# Designing a nanobody against a GRAM domain-containing protein

The target is a GRAM domain-containing protein from Bacillaceae.

Target sequence: MELKSSEHIQYDIGANLKRGLESVGGKLKVTNDRLYFKPHTINIQKKELELSMNSISDVKKAKSLGLISNALIVATEDGSEYKFVLGKRNEIMSYINSCLI

Starting nanobody, numbered sequentially like the target: QVQLQESGGGTVQPGGSLKLSCSAAPEIAGLISSVGWFRQAPGQEREFVAGINLVADTTYYADSVKGRFTISRDNAMNAVYLQMNSVKAEDTAVYYCAASKTQRINGDPTKYDYWGQGTQVTVSS

Here is the predicted structure of the unmutated complex.
């Protein structure tokens, strides 16, 4: 990804993007401008995901299998939801919340 | 049927204080994730004053009111407040509370799902 001149990476971590029963492993970059998910190279046919910070309407805690507290749901204004399984969940959620202004 | 109700408006001298309240009807209180205060002076568009994300407990203020106004909440009363201190003549307006089902504190009035009817604040010497 190419950073914009005023863009800074706040988090760069491994994550799984959950789509129904499918889980796609990759790297999530959280910047002051967007969330950018790149699947690992073994998943070359899976598309990258980019969510503008301005498009995000909600961020919520989520559980894997009802008990695991390492998942985050990011909702966009068009009604879409994206579930990420990742470390530093509370820190990342707090940062995203600070951008919902 | 009124879903949001403002109260606490009135006349106040410059430099004085006033506290506005916004109460949500029980049927919508559980649906609301953010609240904003807006104001409208005659001949002007509604402008954003202050907002609160009820899930994260974060707040945001327009530059014109930073340091003078404070937004807060009381979960037990299903109420959000705007404490107005050090008021100025330019604060004279009808004040509206607005609420959204989503968390984002939005400066755009069209992004809010519920609106109160407004309460007049008049700053006069």
């Amino acid at each position: 990804m190419e950073l914009k001149s005023s863009e800074h990476i706040q988090y760069d971590i491994g994550a799984n993007l959950k789509r129904g029963l499918e889980s796609v492993g990759g790297k999530l970059k959280v910047t002051n401008d967007r969330l950018y998910f790149k699947p690992h190279t073994i998943n070359i046919q899976k598309k990258e995901l980019e969510l503008s910070m301005n498009s995000i309407s909600d961020v919520k805690k989520a559980k894997s299998l009802g008990l695991i507290s390492n998942a985050l749901i990011v909702a966009t204004e068009d009604g879409s939801e994206y579930k990420f399984v990742l470390g530093k969940r509370n820190e990342i959620m707090s940062y995203i919340n600070s951008c919902l202004i | 049927q009124v879903q949001l109700q403002e109260s606490g408006g009135g006349t106040v001298q410059p430099g004085g204080s006033l506290k506005l309240s916004c109460s949500a009807a029980p049927e919508i209180a559980g649906l609301i994730s953010s609240v904003g205060w807006f104001r409208q002076a005659p001949g002007q568009e509604r402008e954003f004053v202050a907002g609160i994300n009820l899930v994260a407990d974060t707040t945001y203020y327009a530059d014109s009111v930073k340091g003078r106004f404070t937004i807060s909440r009381d979960n037990a009363m299903n109420a959000v407040y705007l404490q107005m201190n050090s008021v100025k003549a330019e604060d004279t307006a009808v004040y509206y509370c607005a609420a959204s089902k989503t968390q984002r504190i939005n400066g755009d009035p069209t992004k809010y799902d519920y609106w109160g009817q407004g309460t007049q604040v008049t700053v006069s010497s």

All structures and binding outcomes here are computed predictions, not laboratory measurements.

## Trial 1: I32L and Q103S

The binder's I32, in CDR1, has no steady target contact. Its Q103, in CDR3, hydrogen-bonds to the target's S57, D58 and V59 and rests against D58. Do I32L and Q103S strengthen the binder's hold?

Prediction: No, binding gets much weaker. The variant has no reliable pose, and neither swap can be blamed separately. The starting sequence remains the working design.

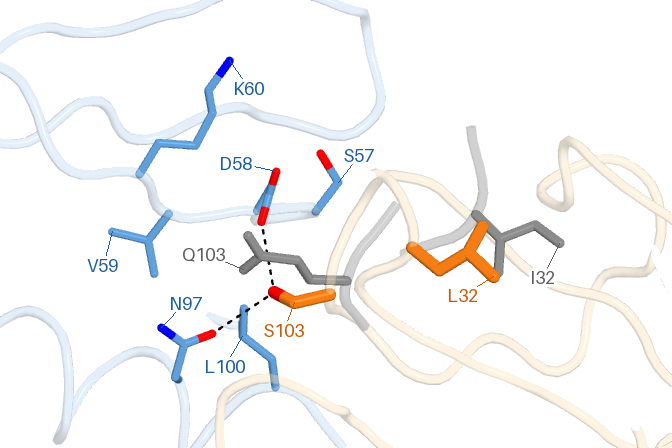
Q103S and I32L with target residues including S57, D58 and V59, showing old side chains in gray, new ones in orange and the target in blue. The close-ups each come from a single predicted structure, whose polar contacts are dashed; the text goes by what most predictions agree on, which may be fewer bonds.

## Trial 2: S33K

The binder's S33, in CDR1, makes no lasting contact with the target. Suppose S33K were present. Would this be a poorer binder?

Prediction: No, a better one. K33 forms a salt bridge with the target's D58, while the binder's T102 stops leaning on that residue. Lysine probably supplies the reach and positive charge that serine lacks. S33K joins the working design.

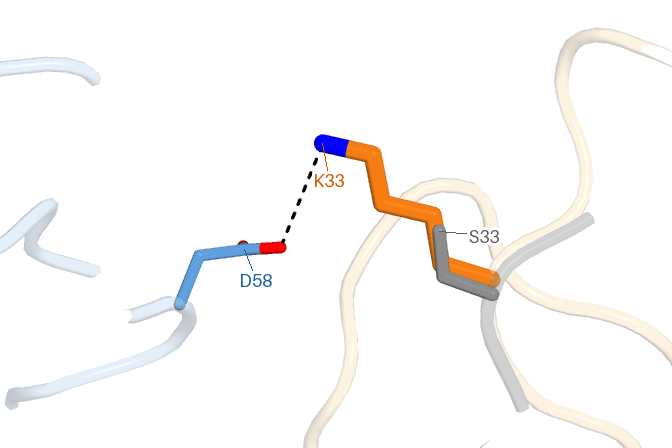
S33K beside the target's D58.

## Trial 3: G30D and Y60S

The binder's G30, in CDR1, has no steady target contact, and its Y60, in CDR2, lies against the target's I101. True or false: relative to the working design, G30D and Y60S would favor binding.

Prediction: True. D30 makes no steady contact either, and S60 still touches I101, so the contacts do not explain the gain or show which swap supplies it. Both are carried forward.

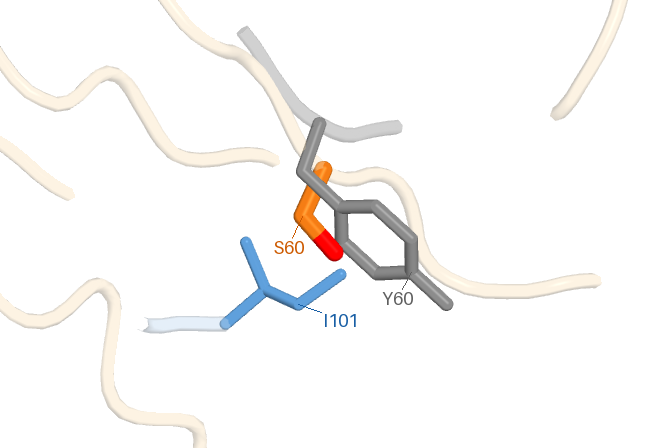
Y60S beside the target's I101.

## Trial 4: Q103S

The binder's Q103 bonds to the target's S57 and D58 through its backbone, packs against D58 and hydrogen-bonds to the backbone of V59. Is Q103S alone expected to enhance or reduce affinity?

Prediction: It is expected to reduce it greatly. S103 keeps the S57 bond and hydrogen-bonds to the target's D58 and N97, but loses the V59 bond and the D58 packing. Elsewhere, the binder's N53 gains a bond to the target's N97, its R104 and N106 engage the target's E77, and its S60 leaves I101. These gains do not compensate, which suggests that glutamine's reach helps seat the loop. Q103 stays.

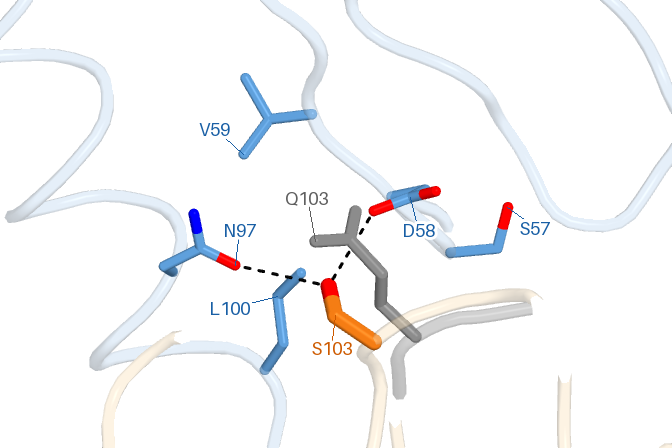
Q103S with the target's S57, D58, V59, N97 and L100.

## Trial 5: S60K

The binder's S60 touches the target's I101. Does S60K tighten the binder's grip?

Prediction: No, binding gets weaker. K60 still touches I101 and finds no salt bridge. A charge beside this hydrophobic side chain may be costly. The working design keeps S60.

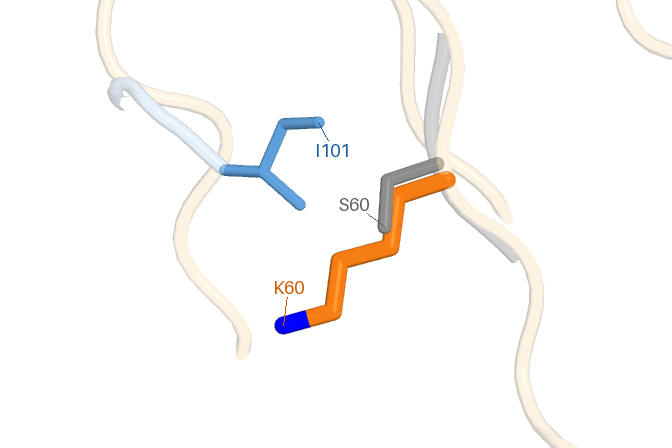
S60K beside the target's I101.

## Trial 6: I32L and Q103S

This pair is now made in the working design that carries G30D, S33K and Y60S. The binder's I32 still has no steady contact, and Q103 still bonds to the target's S57, D58 and V59. With both swaps, would the binder be poorer?

Prediction: Yes, much poorer. L32 makes no steady contact, and S103 again gives up V59 while bonding to D58 and N97. The binder's K33 settles against the target's D58, its R104 and N106 engage E77, and its S60 leaves I101. Q103S alone causes a similarly large loss, so it is the likely cause. Neither swap is kept.

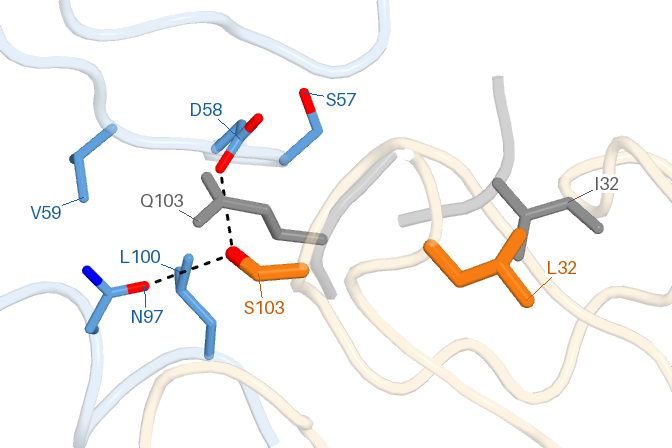
Q103S and I32L with the target's S57, D58, V59, N97 and L100.

## Trial 7: K111H

The binder's K111, in CDR3, forms a salt bridge with the target's E77. True or false: K111H would favor binding.

Prediction: False; it would strongly disfavor binding, and no dependable pose emerges. Histidine is shorter and mostly uncharged at neutral pH, so it probably cannot sustain the bridge. K111 stays.

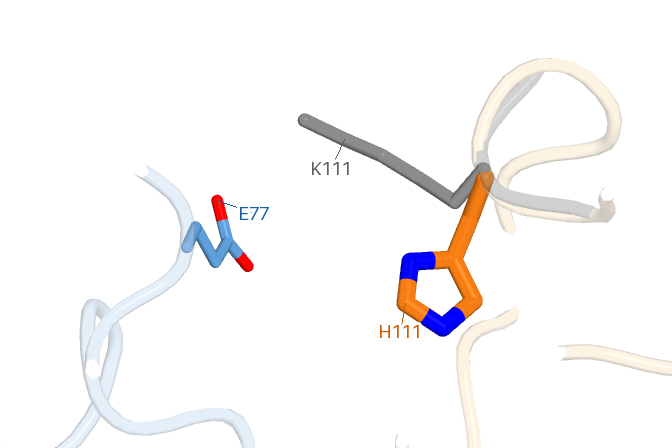
K111H, laid onto the earlier design's pose, with the target's E77.

## Trial 8: T102I and N106R

In the binder's CDR3, T102 rests against the target's S57 and D58, and N106 only grazes E77. Are T102I and N106R expected to raise or lower affinity?

Prediction: They are expected to lower it sharply. The variant cannot be placed with confidence. Either larger side chain might crowd the loop, but their effects cannot be separated. Both are dropped.

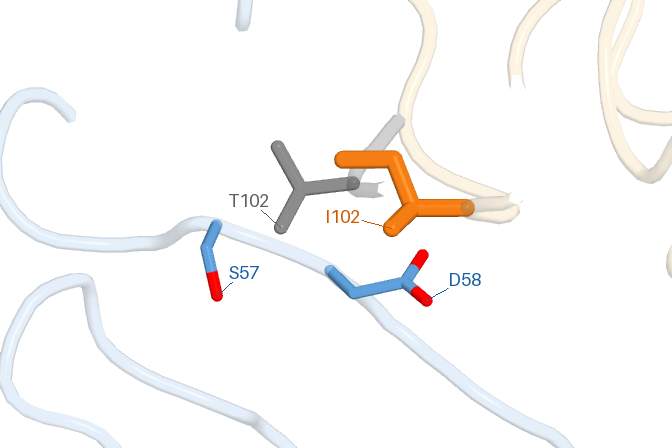
T102I with the target's S57 and D58.

## Trial 9: T102V and R104K

The binder's T102 sits against the target's S57 and D58. Its R104, also in CDR3, hydrogen-bonds to the target's backbone at M53, I56 and I101, pairs backbone to backbone with S57, and packs against N54 and L100. Do T102V and R104K strengthen binding?

Prediction: No, binding gets far weaker, with no trustworthy pose. Valine removes threonine's hydroxyl, and lysine keeps arginine's charge but offers fewer hydrogen-bond donors. Either change could matter, and neither is kept.

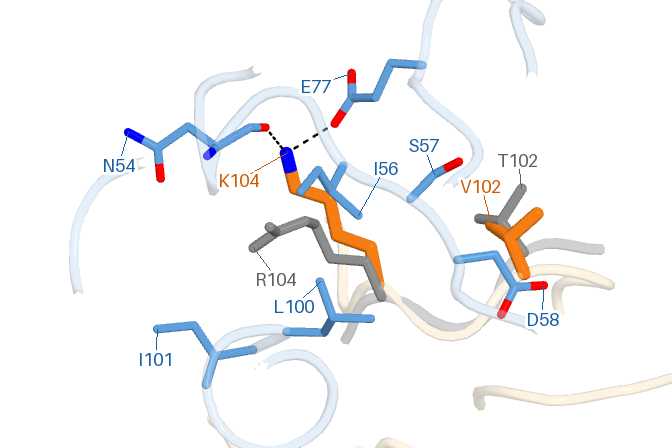
R104K and T102V with target residues including I56, S57, D58 and I101.

## Trial 10: S100A and G107E

The binder's S100 and G107 lie in CDR3, and neither touches the target steadily. Suppose S100A and G107E were present. Would the binder be poorer?

Prediction: Yes, far poorer, and its position on the target becomes uncertain. Direct contacts do not explain this. One or both original residues may support the loop's shape, as glycine often does by allowing unusual backbone angles. Both swaps are discarded.

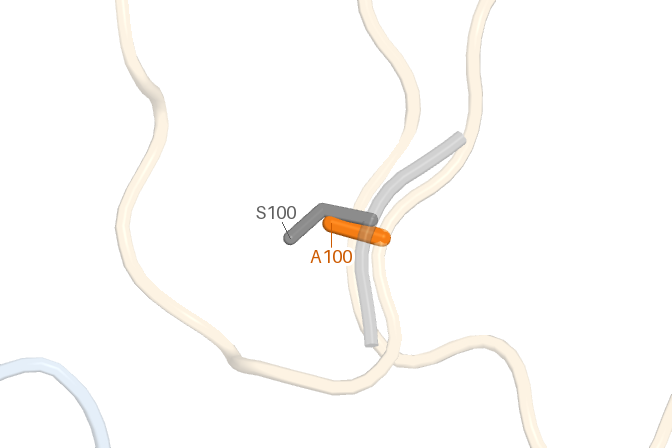
S100A, with no target residue close enough to be drawn.

## Trial 11: S60R

The binder's S60 lies against the target's I101. True or false: S60R would improve binding over the working design.

Prediction: False; it would disfavor binding. R60 keeps the I101 contact and adds no other. As with lysine, a long, charged side chain seems poorly suited to this spot. S60 stays.

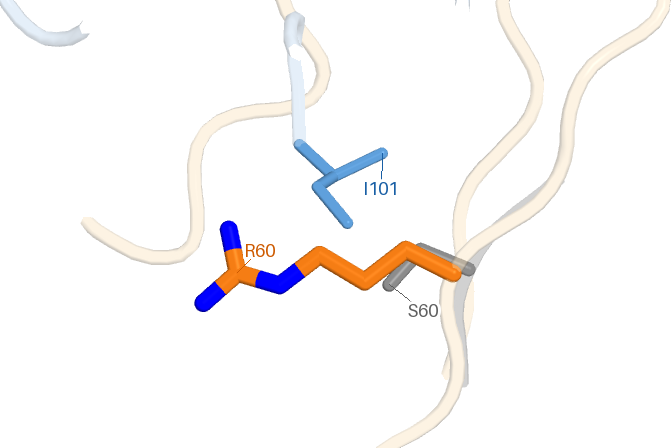
S60R beside the target's I101.

## Trial 12: R104V

The binder's R104 bonds to the target's backbone at M53, I56, S57 and I101 and lies against N54 and L100. Is R104V expected to enhance or reduce affinity?

Prediction: A large reduction is expected, and the variant finds no convincing pose. Valine's short side chain cannot donate hydrogen bonds, so it presumably leaves the target's backbone carbonyls without their partner. R104 stays.

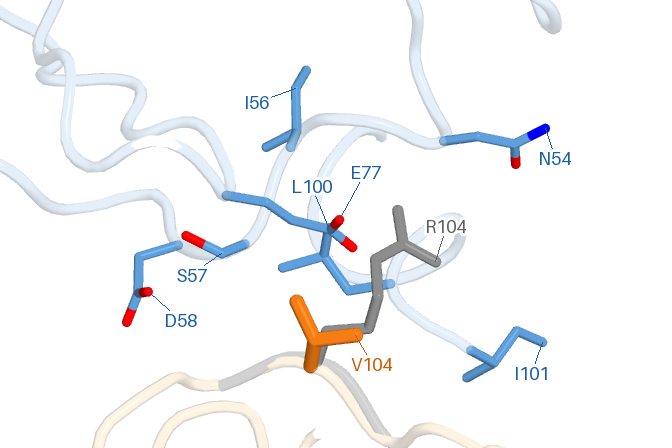
R104V, laid onto the earlier design's pose, with target residues including I56, S57, L100 and I101.

## Trial 13: I105L

The binder's I105, in CDR3, makes a backbone hydrogen bond with the target's L100 and packs against I101. Does I105L strengthen the binder's hold?

Prediction: No, binding gets much weaker, and no reliable pose remains. Leucine matches isoleucine in size but branches farther from the backbone, which may fit poorly here. Without a pose, that explanation is tentative. The swap is dropped.

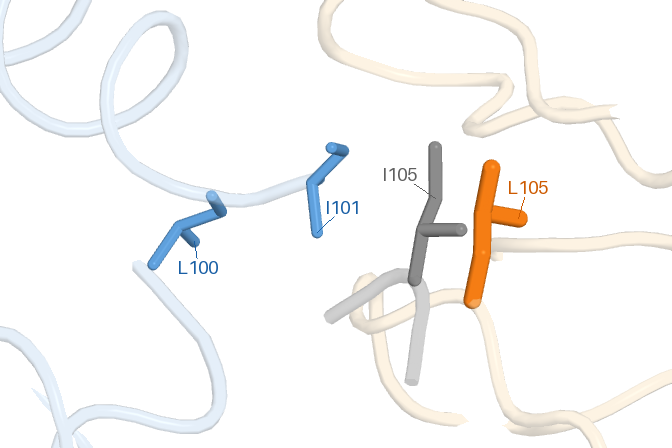
I105L with the target's L100 and I101.

## Trial 14: R104L

The binder's R104 combines backbone-directed hydrogen bonds with packing against the target's N54 and L100. With R104L, would the binder be poorer?

Prediction: Yes, much poorer, with no well-defined pose. Leucine offers more hydrophobic surface than valine but likewise has no side-chain donors. This suggests that packing cannot replace arginine's hydrogen bonds, and R104 is retained.

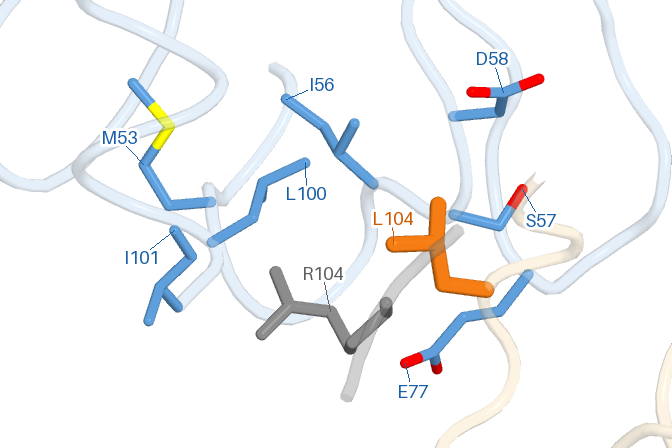
R104L with target residues including M53, I56, L100 and I101.

## Trial 15: S60D

The binder's S60 contacts the target's I101, the last residue of that chain. True or false: S60D would favor binding.

Prediction: False; it would strongly disfavor binding, and the variant cannot be placed reliably. Both signs of charge now fare worse than serine. Aspartate may suffer most because it could also repel the target's terminal carboxylate. S60 stays.

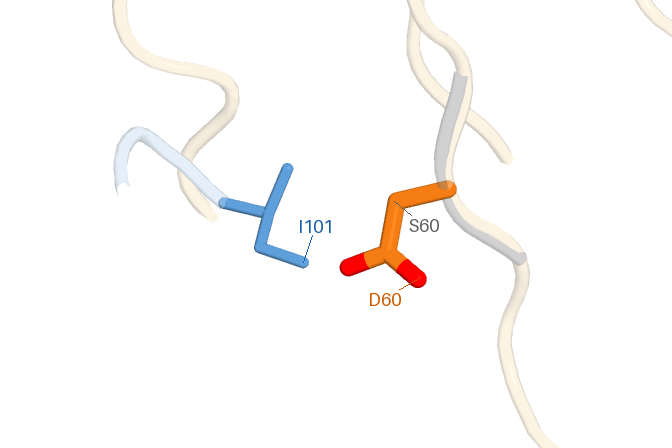
S60D, laid onto the earlier design's pose, with the target's I101.

## Trial 16: I105M

The binder's I105 bonds to the backbone of the target's L100 and rests against I101. Is I105M expected to raise or lower affinity?

Prediction: It is expected to do neither. M105 keeps the L100 bond, and the binder's R104 gains a bond to the backbone of the target's C99, but positions 105 and 60 both lose contact with I101. Flexible, unbranched methionine may adapt where leucine cannot. With no clear gain, the working design keeps I105.

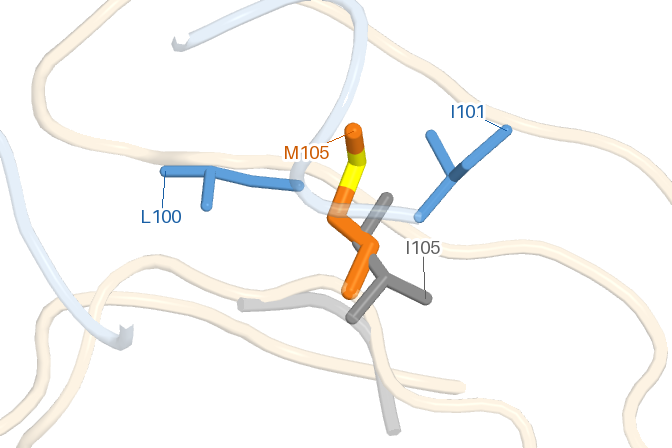
I105M with the target's L100 and I101.

## Trial 17: R104P

The binder's R104 bonds to the target's S57 through its backbone and to M53, I56 and I101 through its side chain. Does R104P strengthen binding?

Prediction: No, binding gets far weaker, and no credible pose appears. Proline lacks both arginine's side-chain donors and a backbone NH, and it constrains the loop, so it probably dismantles this network. The swap is discarded.

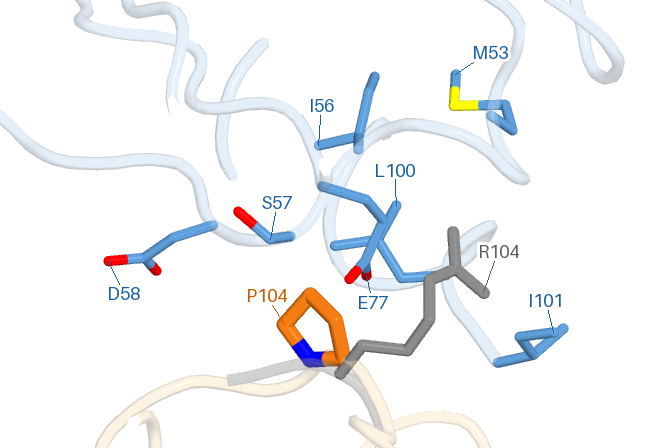
R104P with target residues including M53, I56, S57 and I101.

## Trial 18: A56F

The binder's A56, in CDR2, touches N97 on a helix of the target. Suppose A56F were present. Would this be a poorer binder?

Prediction: No, a better one. F56 keeps the N97 contact and also reaches the target's V59 and M93. The binder's N53 gains a hydrogen bond to N97, and its R104 gains one to the backbone of the target's C99. The ring probably covers a hydrophobic patch between strand and helix that alanine cannot reach. A56F enters the working design.

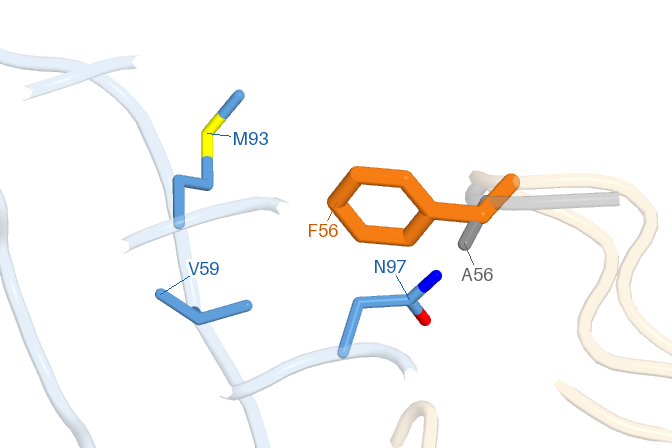
A56F with the target's V59, M93 and N97.

## Trial 19: F56S

The binder's F56 packs against the target's V59, M93 and N97. True or false: relative to the working design, F56S would favor binding.

Prediction: False; it would disfavor binding. S56 touches only N97, and the binder's N53 loses its bond to that residue. Serine, like alanine, seems too small to cover the hydrophobic patch. F56 stays.

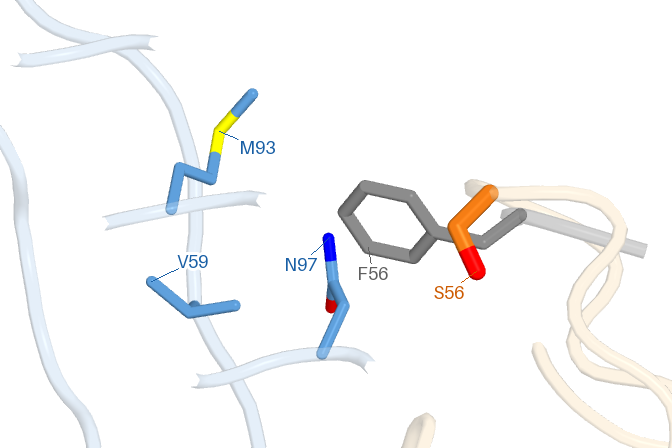
F56S with the target's V59, M93 and N97.

## The resulting design

The best design comes from trial 18 and carries G30D, S33K, Y60S and A56F. It is predicted to bind far better than the start, with moderate confidence in the modelled interface.

Final sequence: QVQLQESGGGTVQPGGSLKLSCSAAPEIADLIKSVGWFRQAPGQEREFVAGINLVFDTTSYADSVKGRFTISRDNAMNAVYLQMNSVKAEDTAVYYCAASKTQRINGDPTKYDYWGQGTQVTVSS

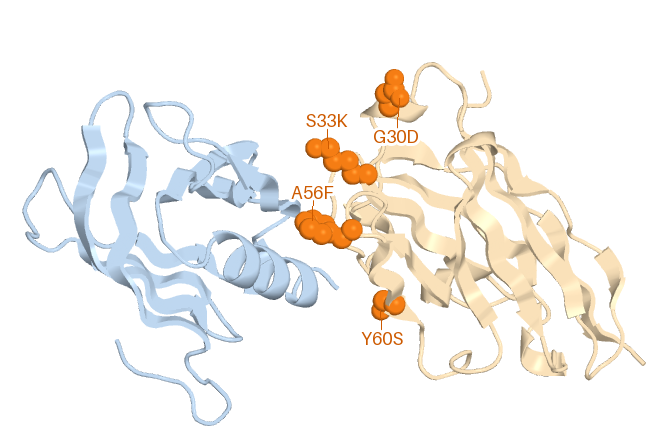
The whole final complex, with the target in pale blue, the binder in pale orange and the side chains that differ from the start as orange spheres.

## What this target wants from a binder

The predictions favor a CDR3 that hydrogen-bonds to the target's exposed backbone. The binder's Q103 serves the target's strand from S57 to V59, and its R104 reaches the backbone at M53, I56, S57, C99 and I101. Position 105 bonds to the target's L100, with isoleucine or methionine faring about equally.

Around this core, the predictions favor lysines at binder positions 33 and 111, paired with the target's D58 and E77. They also favor a large hydrophobic side chain at 56, where phenylalanine covers the target's V59, M93 and N97. At binder position 60, beside the target's I101, small, neutral serine does better than any charged residue tried, although its advantage over tyrosine cannot be separated from G30D.

The predictions argue against shortening the binder's Q103 to serine, replacing R104, or placing leucine at 105, histidine at 111 or a charge at 60. Paired swaps involving binder positions 100, 102, 106 and 107 also fare badly, so even CDR3 residues with little target contact call for caution.